# An antibody Fv against the strands and loops of a germin-like protein

The binder covered a patch of a germin-like protein from Malpighiales where several strands meet their connecting loops. This surface mixed small aliphatic side chains with polar ones, and one loop displayed an aspartate, a glycine, a phenylalanine and an asparagine in a row. Nothing here was measured: the structures were predicted, and the changes in binding came from a computational model's assessment of those interfaces.

Target sequence: MNSTLFFCIFLSTCIDICLSDSDNLQDTCPTATTGKQTVFINGFPCKNPNSIVASDFKSSKLSRPGLNTLGLSIARTDLEVNGLMVPHSHPRASEMFFVSTGVVIAGFIDTQTKLFQKTLKAGEVFVFPQGLLHFCINDGFNSAVVFSVLNSQNPGVVKIADAIV

Starting Fv: VH: EVQLLESGGGLVQPGGSLRLSCAASGFTVSDDIMSWVRQAPGKGLEWVSAILPRSGLTYYADSVKGRFTISRDNSKNTLYLQMNSLRAEDTAVYYCARYKYYGGKRDELWGRGTLVTVSS VL: QSVLTQPPSVSAAPGQKVTISCSGSSSVSDDDKFSWYQQLPGTAPKLLIYDNNKRPSGIPDRFSGSKSGTSATLGITGLQTGDEADYYCGTPLEETETPVFGGGTKLTVL

Structure prediction before any mutation:
Amino acid sequence: MNSTLFFCIFLSTCIDICLSDSDNLQDTCPTATTGKQTVFINGFPCKNPNSIVASDFKSSKLSRPGLNTLGLSIARTDLEVNGLMVPHSHPRASEMFFVSTGVVIAGFIDTQTKLFQKTLKAGEVFVFPQGLLHFCINDGFNSAVVFSVLNSQNPGVVKIADAIV
Amino acid sequence: EVQLLESGGGLVQPGGSLRLSCAASGFTVSDDIMSWVRQAPGKGLEWVSAILPRSGLTYYADSVKGRFTISRDNSKNTLYLQMNSLRAEDTAVYYCARYKYYGGKRDELWGRGTLVTVSS
Amino acid sequence: QSVLTQPPSVSAAPGQKVTISCSGSSSVSDDDKFSWYQQLPGTAPKLLIYDNNKRPSGIPDRFSGSKSGTSATLGITGLQTGDEADYYCGTPLEETETPVFGGGTKLTVL
């Protein structure tokens, strides 16, 4: 075979590839509820990019919104004084634990049964590694408000009480 | 029976020091939020200081910061208020209080108070 | 500058209803929870209402509390001569974790 012919074919293929990478990717996948779906991400149908609007990205609840590619979840937990978030784990996510108001003691236990625990004030963050047993308790005067950000839209939950029963 | 009993009040000169005690019975002082509240003669209530049960964090009213120190001694089951650099404005009845929250319910226990008089 | 402002006095006849107001300053948030205390002459304060509208055990239901924004109201129905006392509102500030009392309201039963 002639080396000049192989070079010409290879160069033509590279040019076509570079020219074809213009607009086929969707940056987001708000869930389509009606109509014909042409794009699926993680098994969920996406809205046509030309029909996506700002309201597709809003949720009035801290439950899972209609975004299929988010890769995150957020939760709000309100703890009464002396309120306990019972020990549990998230099999599929790590958790960033943020104290919005109050004074909270948070901790986790690693796989060698070592306890890592800290008192958190408003504005402070603590991290619960994926799959590890963790808890928190409100030590302050008032109801505490905490937010959790988890690096999965489906983190899972395993509670000790549910596992025992 | 649960109760709180304050002691250690008395007459002291301005710039002097005094330590108040609050003896607890029927519960452990480190289990609940403990607080000092004062009332000047013929005046309203003024919160002074508190200590959190688990963390041991302490809080003070601006009027007493740097002069007063709240503490507890679990072996004696007693809450303390160390009052330094006393002023005439610190003249009051000092109450010890327990703030207990359990199952979404609040229960409070107050002592009878002890009088502190700061006068020349 | 008071964080919680109460009227200095109120009065009503036996058997009537009375309300006592508590107005929060700009430092009181809409999420702050109010408490109410009764102080009979020569005694320590007694908790009447917590968390805006809840009664501790032993407090009769003729004592009621409510909240609107940063303001709270204590209601007393079926007024008795034994209700003659000083009444204080209180709230912890969200930003400071510190309790605050109002200036107090003297209730006279005429």

HC and LC denote the binder's heavy and light chains, numbered sequentially along each chain rather than by an antibody scheme. Each step was made on the incumbent, the best design up to that point, and compared with it.

## CDR-L3 beside the phenylalanine loop

The first step was LC P92N, at a CDR-L3 proline that rested against target N142. Predicted affinity was higher, and this design became the incumbent. The asparagine lay against target F141 and made a backbone hydrogen bond to N142. Proline has no amide hydrogen and restricts the main chain, so replacing it may have let this stretch of CDR-L3 meet the target loop more closely.

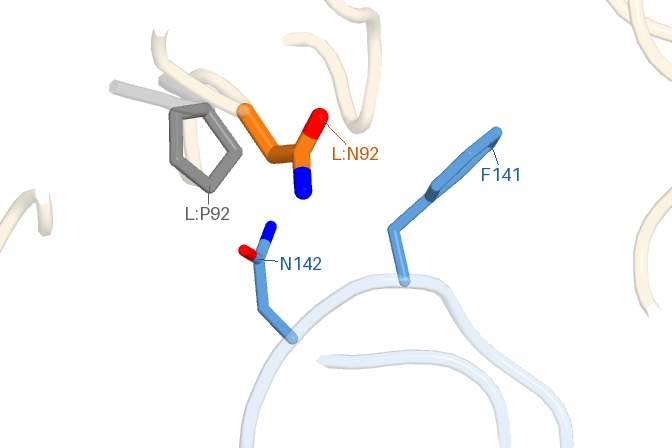
LC P92N beside target F141 and N142, with the old side chain in gray, the new one in orange and target residues in blue. Throughout, dashed lines are the polar contacts of just the one model drawn; some don't hold up in repeat predictions, and the text doesn't count them.

## CDR-H2 around target D139

HC P53L/LC L93V changed a CDR-H2 proline that contacted target D139 and a CDR-L3 leucine that only grazed target N142. The pair was predicted to diminish binding sharply and was dropped. The model could not place the Fv reliably, leaving no new contacts to interpret. A bulky hydrophobic group beside an aspartate is a plausible liability, although the LC substitution could have contributed.

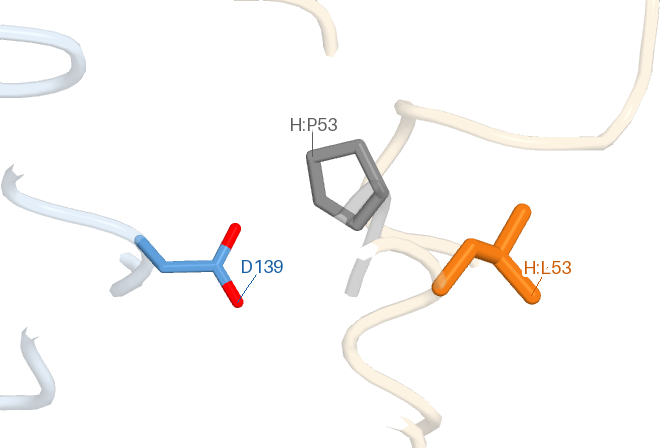
HC P53L shown with target D139.

Next came HC L52I/Y101A. HC L52 lay across target V103, D139, G140 and F141, while HC Y101 in CDR-H3 touched target V81 and made a backbone hydrogen bond to N82. Predicted affinity was far lower, so the incumbent stayed. Again no dependable binding geometry emerged. Isoleucine branches closer to the backbone than leucine, and alanine removes the whole aromatic ring, so either substitution might have disturbed the fit.

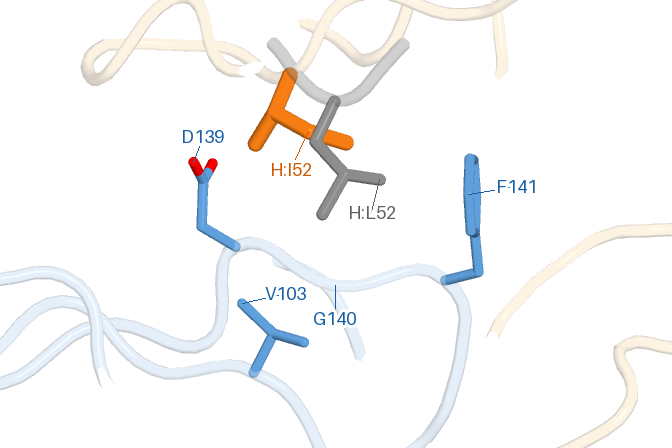
HC L52I, one substitution of the pair, with target V103, D139, G140 and F141.

HC R54Y replaced an arginine with several roles. It formed a salt bridge and a backbone hydrogen bond with target D139, hydrogen-bonded to N82, and lay along I105 and I137. The substitution was computed to be strongly unfavorable and was not kept. The resulting complex was too uncertain to read, but the chemistry suggests a reason. Arginine offers both an aliphatic stem for the isoleucines and a charged tip for the aspartate, whereas tyrosine is rigid and neutral.

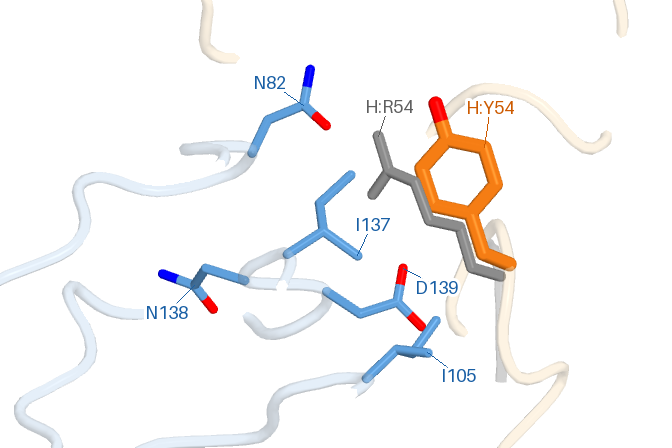
HC R54Y among target N82, I105, I137, N138 and D139.

HC P53R/LC E95K changed the proline next to target D139, along with a CDR-L3 glutamate that had no persistent target contact. This step was predicted to boost binding, and both substitutions entered the incumbent. HC R53 contacted target N82, formed a salt bridge with D139, and hydrogen-bonded to the backbone of D139 and G140. LC K95 still made no lasting contact. The arginine is the likelier contributor, since its guanidinium suits both a carboxylate and backbone carbonyls, but an indirect effect of the LC charge reversal was not excluded.

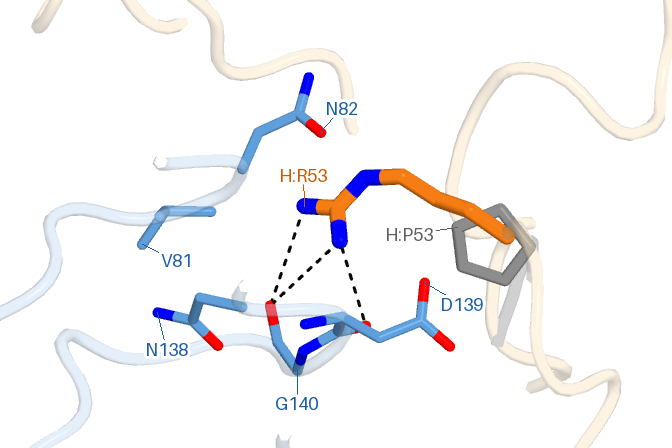
HC P53R with target V81, N82, N138, D139 and G140.

## Either side of the D139 to N142 loop

LC P99T altered a CDR-L3 proline that sat against the ring of target F141. Predicted affinity was lower, and the proline was retained. Threonine only brushed F141, and nearby LC E97 lost its hydrogen bond to the F141 backbone. Proline probably served both as a nonpolar surface for the aromatic ring and as a brace for CDR-L3.

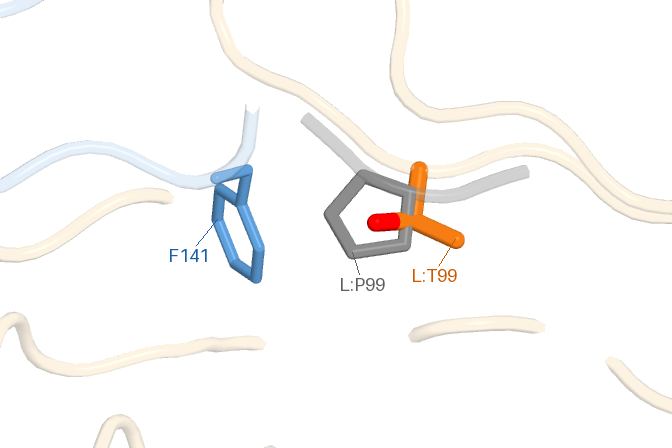
LC P99T next to target F141.

HC R53I exchanged the arginine that engaged target N82, D139 and G140. It was computed to be highly unfavorable, leaving the incumbent in place. No trustworthy arrangement of the complex was found. Isoleucine can supply neither the charge nor the side-chain hydrogen bonds, but that cannot be the whole explanation, because the original proline lacked them too. Together with the earlier leucine variant, the result suggests that branched hydrophobic bulk fits poorly in this polar spot.

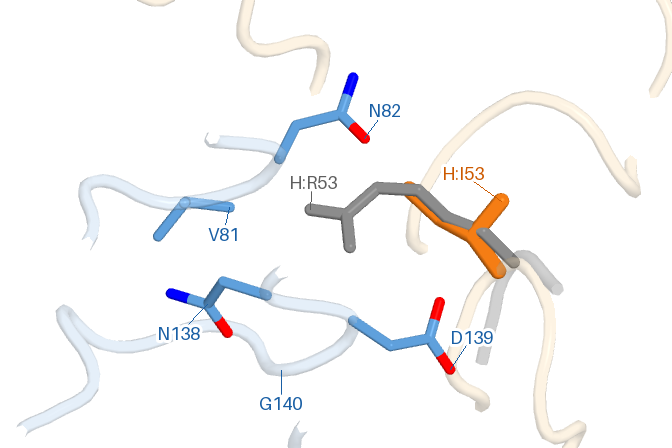
HC R53I with target V81, N82, N138, D139 and G140.

## CDR-L3 along target N142

LC E97Q removed the charge from a glutamate that, in the incumbent, touched target V103 and F141. It also hydrogen-bonded to the backbone of F141 and N142 and to the N142 side chain. Predicted affinity was essentially unchanged, and the substitution was not adopted. Glutamine kept only the V103 contact, while LC E94 picked up a hydrogen bond to N142. That may have compensated, or the original bonds may have been worth little because water competes for exposed polar groups.

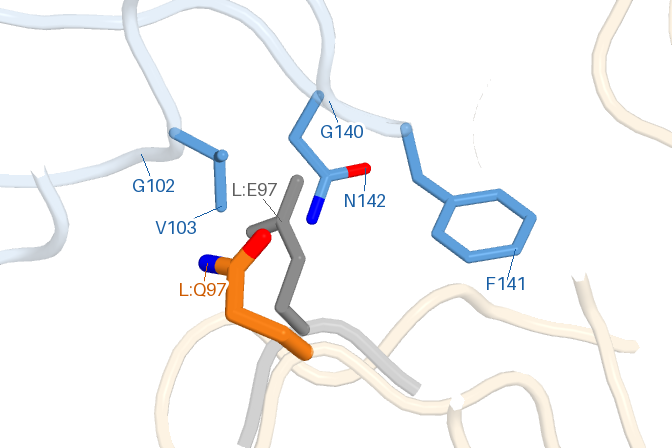
LC E97Q beside target G102, V103, G140, F141 and N142.

LC E94G stripped away a side chain that leaned on target N142. The computed effect on binding was about neutral, so the incumbent stood. Glycine hardly reached N142, and HC R53 lost its hydrogen bond to the target G140 backbone. Neither interaction appears to have been essential in this setting.

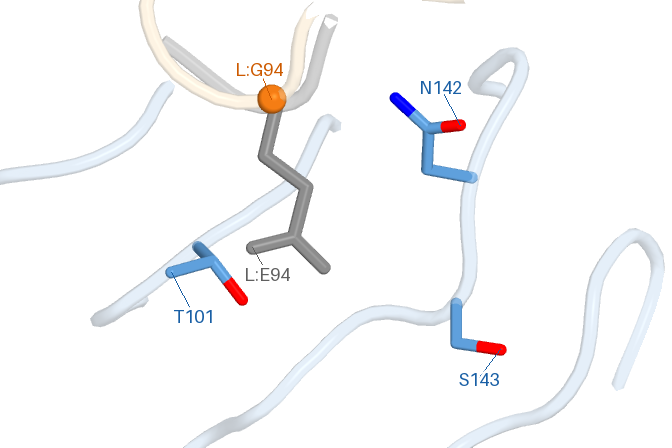
LC E94G with target T101, N142 and S143.

## Where HC and LC flank target F141

HC L52I/LC N92A changed the leucine spanning target V103, D139, G140 and F141, together with the asparagine that touched F141 and made a backbone hydrogen bond to N142. Predicted affinity was much lower, and neither was kept. Alanine preserved the asparagine's contacts, but isoleucine reached only D139 and F141, and the bond from HC R53 to target G140 disappeared. The lost coverage of V103 and G140 points toward isoleucine's shape as the problem. This remains an inference, since L52I was never tested alone.

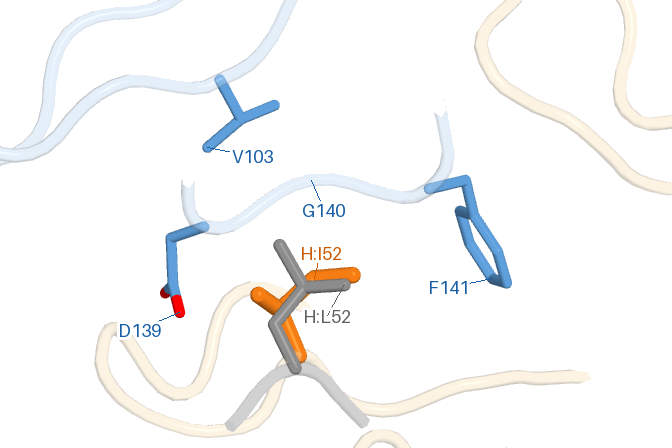
HC L52I, from its pairing with LC N92A, against target V103, D139, G140 and F141.

HC L52Y/LC N92F put aromatic rings at the same positions, where leucine covered target V103 and D139 to F141, and asparagine met F141 and N142. The combination was predicted to diminish binding greatly and was set aside. Tyrosine no longer touched D139, and phenylalanine contacted F141 and N142 without the backbone hydrogen bond. LC E97 lost its V103 contact and its bond to the F141 backbone, although LC E94 gained a bond to N142. The larger rings may have crowded the space around F141, with the share of each unknown.

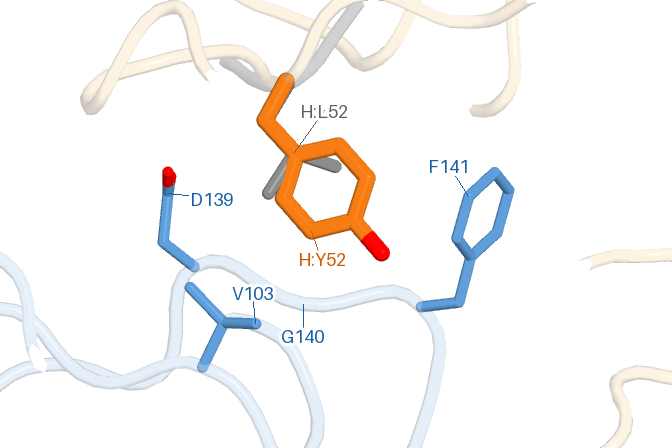
HC L52Y with target V103, D139, G140 and F141.

## The CDR3 loops and the rim of the site

HC Y99D/LC E94V replaced a CDR-H3 tyrosine that, in the incumbent, lay against target F141 and hydrogen-bonded to its backbone. It also replaced the glutamate resting on target N142. The pair was computed to be favorable and became the incumbent. HC D99 had no consistent target contact, while LC V94 touched T101 as well as N142. HC Y59 regained the F141 contact it had in the starting design, and HC Y102 came against target N82. Valine may suit the methyl group of T101, and removing the tyrosine may have let neighboring rings settle, but the two effects were not separated.

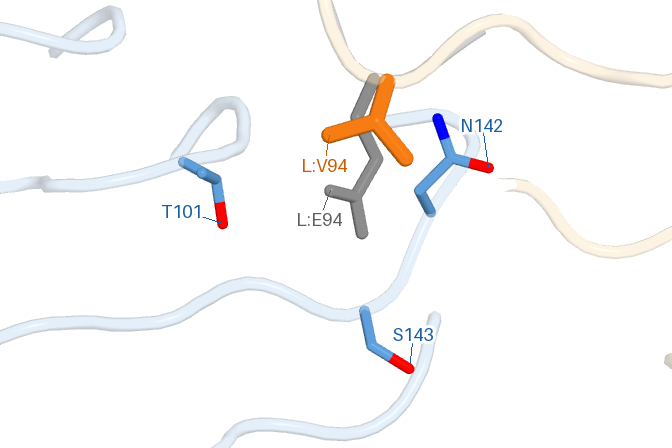
LC E94V near target T101, N142 and S143.

HC G104N/LC E97T changed a CDR-H3 glycine at the fringe of target E80 and the glutamate that touched target V103 and bonded to the F141 backbone. Predicted affinity was lower, so the pair was discarded. Asparagine remained marginal at E80, and threonine contacted F141 without reaching V103 or making the hydrogen bond. HC R53 traded its bond to the target D139 backbone for one to N82, and HC Y102 left N82. Glutamine at LC 97 had given up the same F141 bond harmlessly, so the shorter reach of threonine or the loss of glycine's flexibility is a more likely cause.

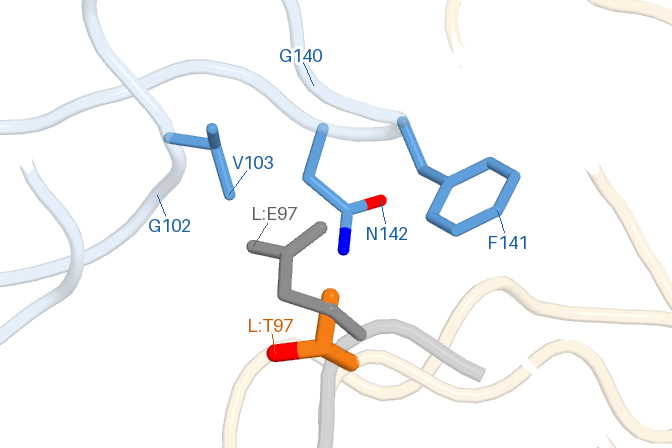
LC E97T beside target G102, V103, G140, F141 and N142.

HC S55D/G103I altered a CDR-H2 serine that touched target T119 and made side-chain and backbone hydrogen bonds with D139, plus a CDR-H3 glycine that skimmed target E80. This step was predicted to diminish binding substantially and was not carried forward. Aspartate hydrogen-bonded to T119 and kept the backbone bond to D139, but lost the side-chain one. Isoleucine added no real contact at E80. Also lost were the contacts of HC L57 with target T119 and HC Y102 with N82, and the bond from LC E97 to F141. Repulsion between the new aspartate and D139 is a reasonable explanation, though isoleucine could also have distorted CDR-H3.

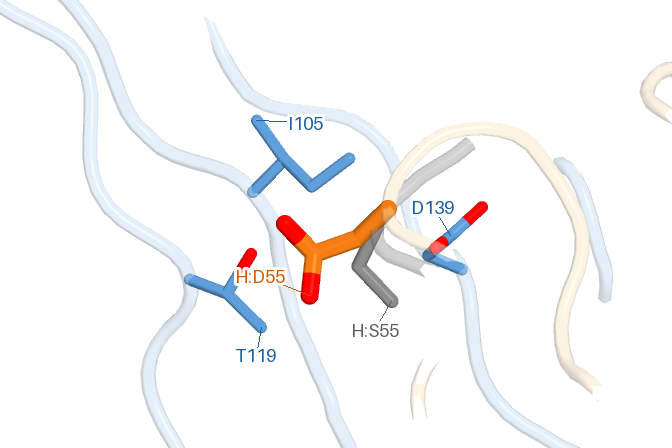
HC S55D with target I105, T119 and D139.

## The resulting interface

The best design overall came from the HC Y99D/LC E94V step and carried HC P53R/Y99D with LC P92N/E94V/E95K. Its predicted affinity was far higher than that of the starting Fv, and its interface was modelled with confidence.

Final Fv: VH: EVQLLESGGGLVQPGGSLRLSCAASGFTVSDDIMSWVRQAPGKGLEWVSAILRRSGLTYYADSVKGRFTISRDNSKNTLYLQMNSLRAEDTAVYYCARDKYYGGKRDELWGRGTLVTVSS VL: QSVLTQPPSVSAAPGQKVTISCSGSSSVSDDDKFSWYQQLPGTAPKLLIYDNNKRPSGIPDRFSGSKSGTSATLGITGLQTGDEADYYCGTNLVKTETPVFGGGTKLTVL

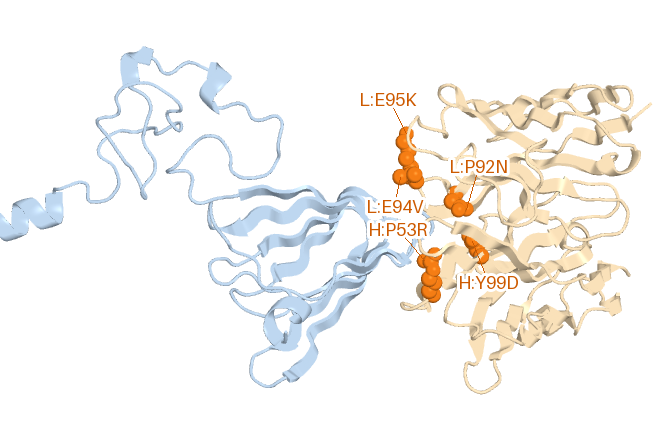
The whole final complex, with the target in pale blue, the binder in pale orange and side chains that differ from the start as orange spheres.

The predictions favored a binder built around the target's D139 to N142 loop. At D139 they favored positive charge and hydrogen-bond donors. Arginine at HC 54 supplied the salt bridge while covering I105 and I137, arginine at HC 53 bonded to the loop backbone, and a small neutral serine fitted at HC 55.

Target F141 was best served by a close, largely nonpolar surround, with leucine at HC 52 and proline at LC 99, supported by HC I33, A50 and Y59. Asparagine was preferred to proline at LC 92, where it made a backbone bond to N142. At the edges, HC Y101 and Y102 covered target V81 and N82, and HC L57 covered T119 and K121. LC 94 tolerated glycine and held valine in the best design, while LC 97 accepted glutamate or glutamine.

The predictions argued against branched hydrophobic residues at HC 53, tyrosine at HC 54 and threonine at LC 99. With less certainty, because the substitutions came in pairs, they also disfavored a negative charge beside target D139, reshaping HC L52, an aromatic ring at LC 92, shortening HC Y101 or LC E97, and replacing the CDR-H3 glycines.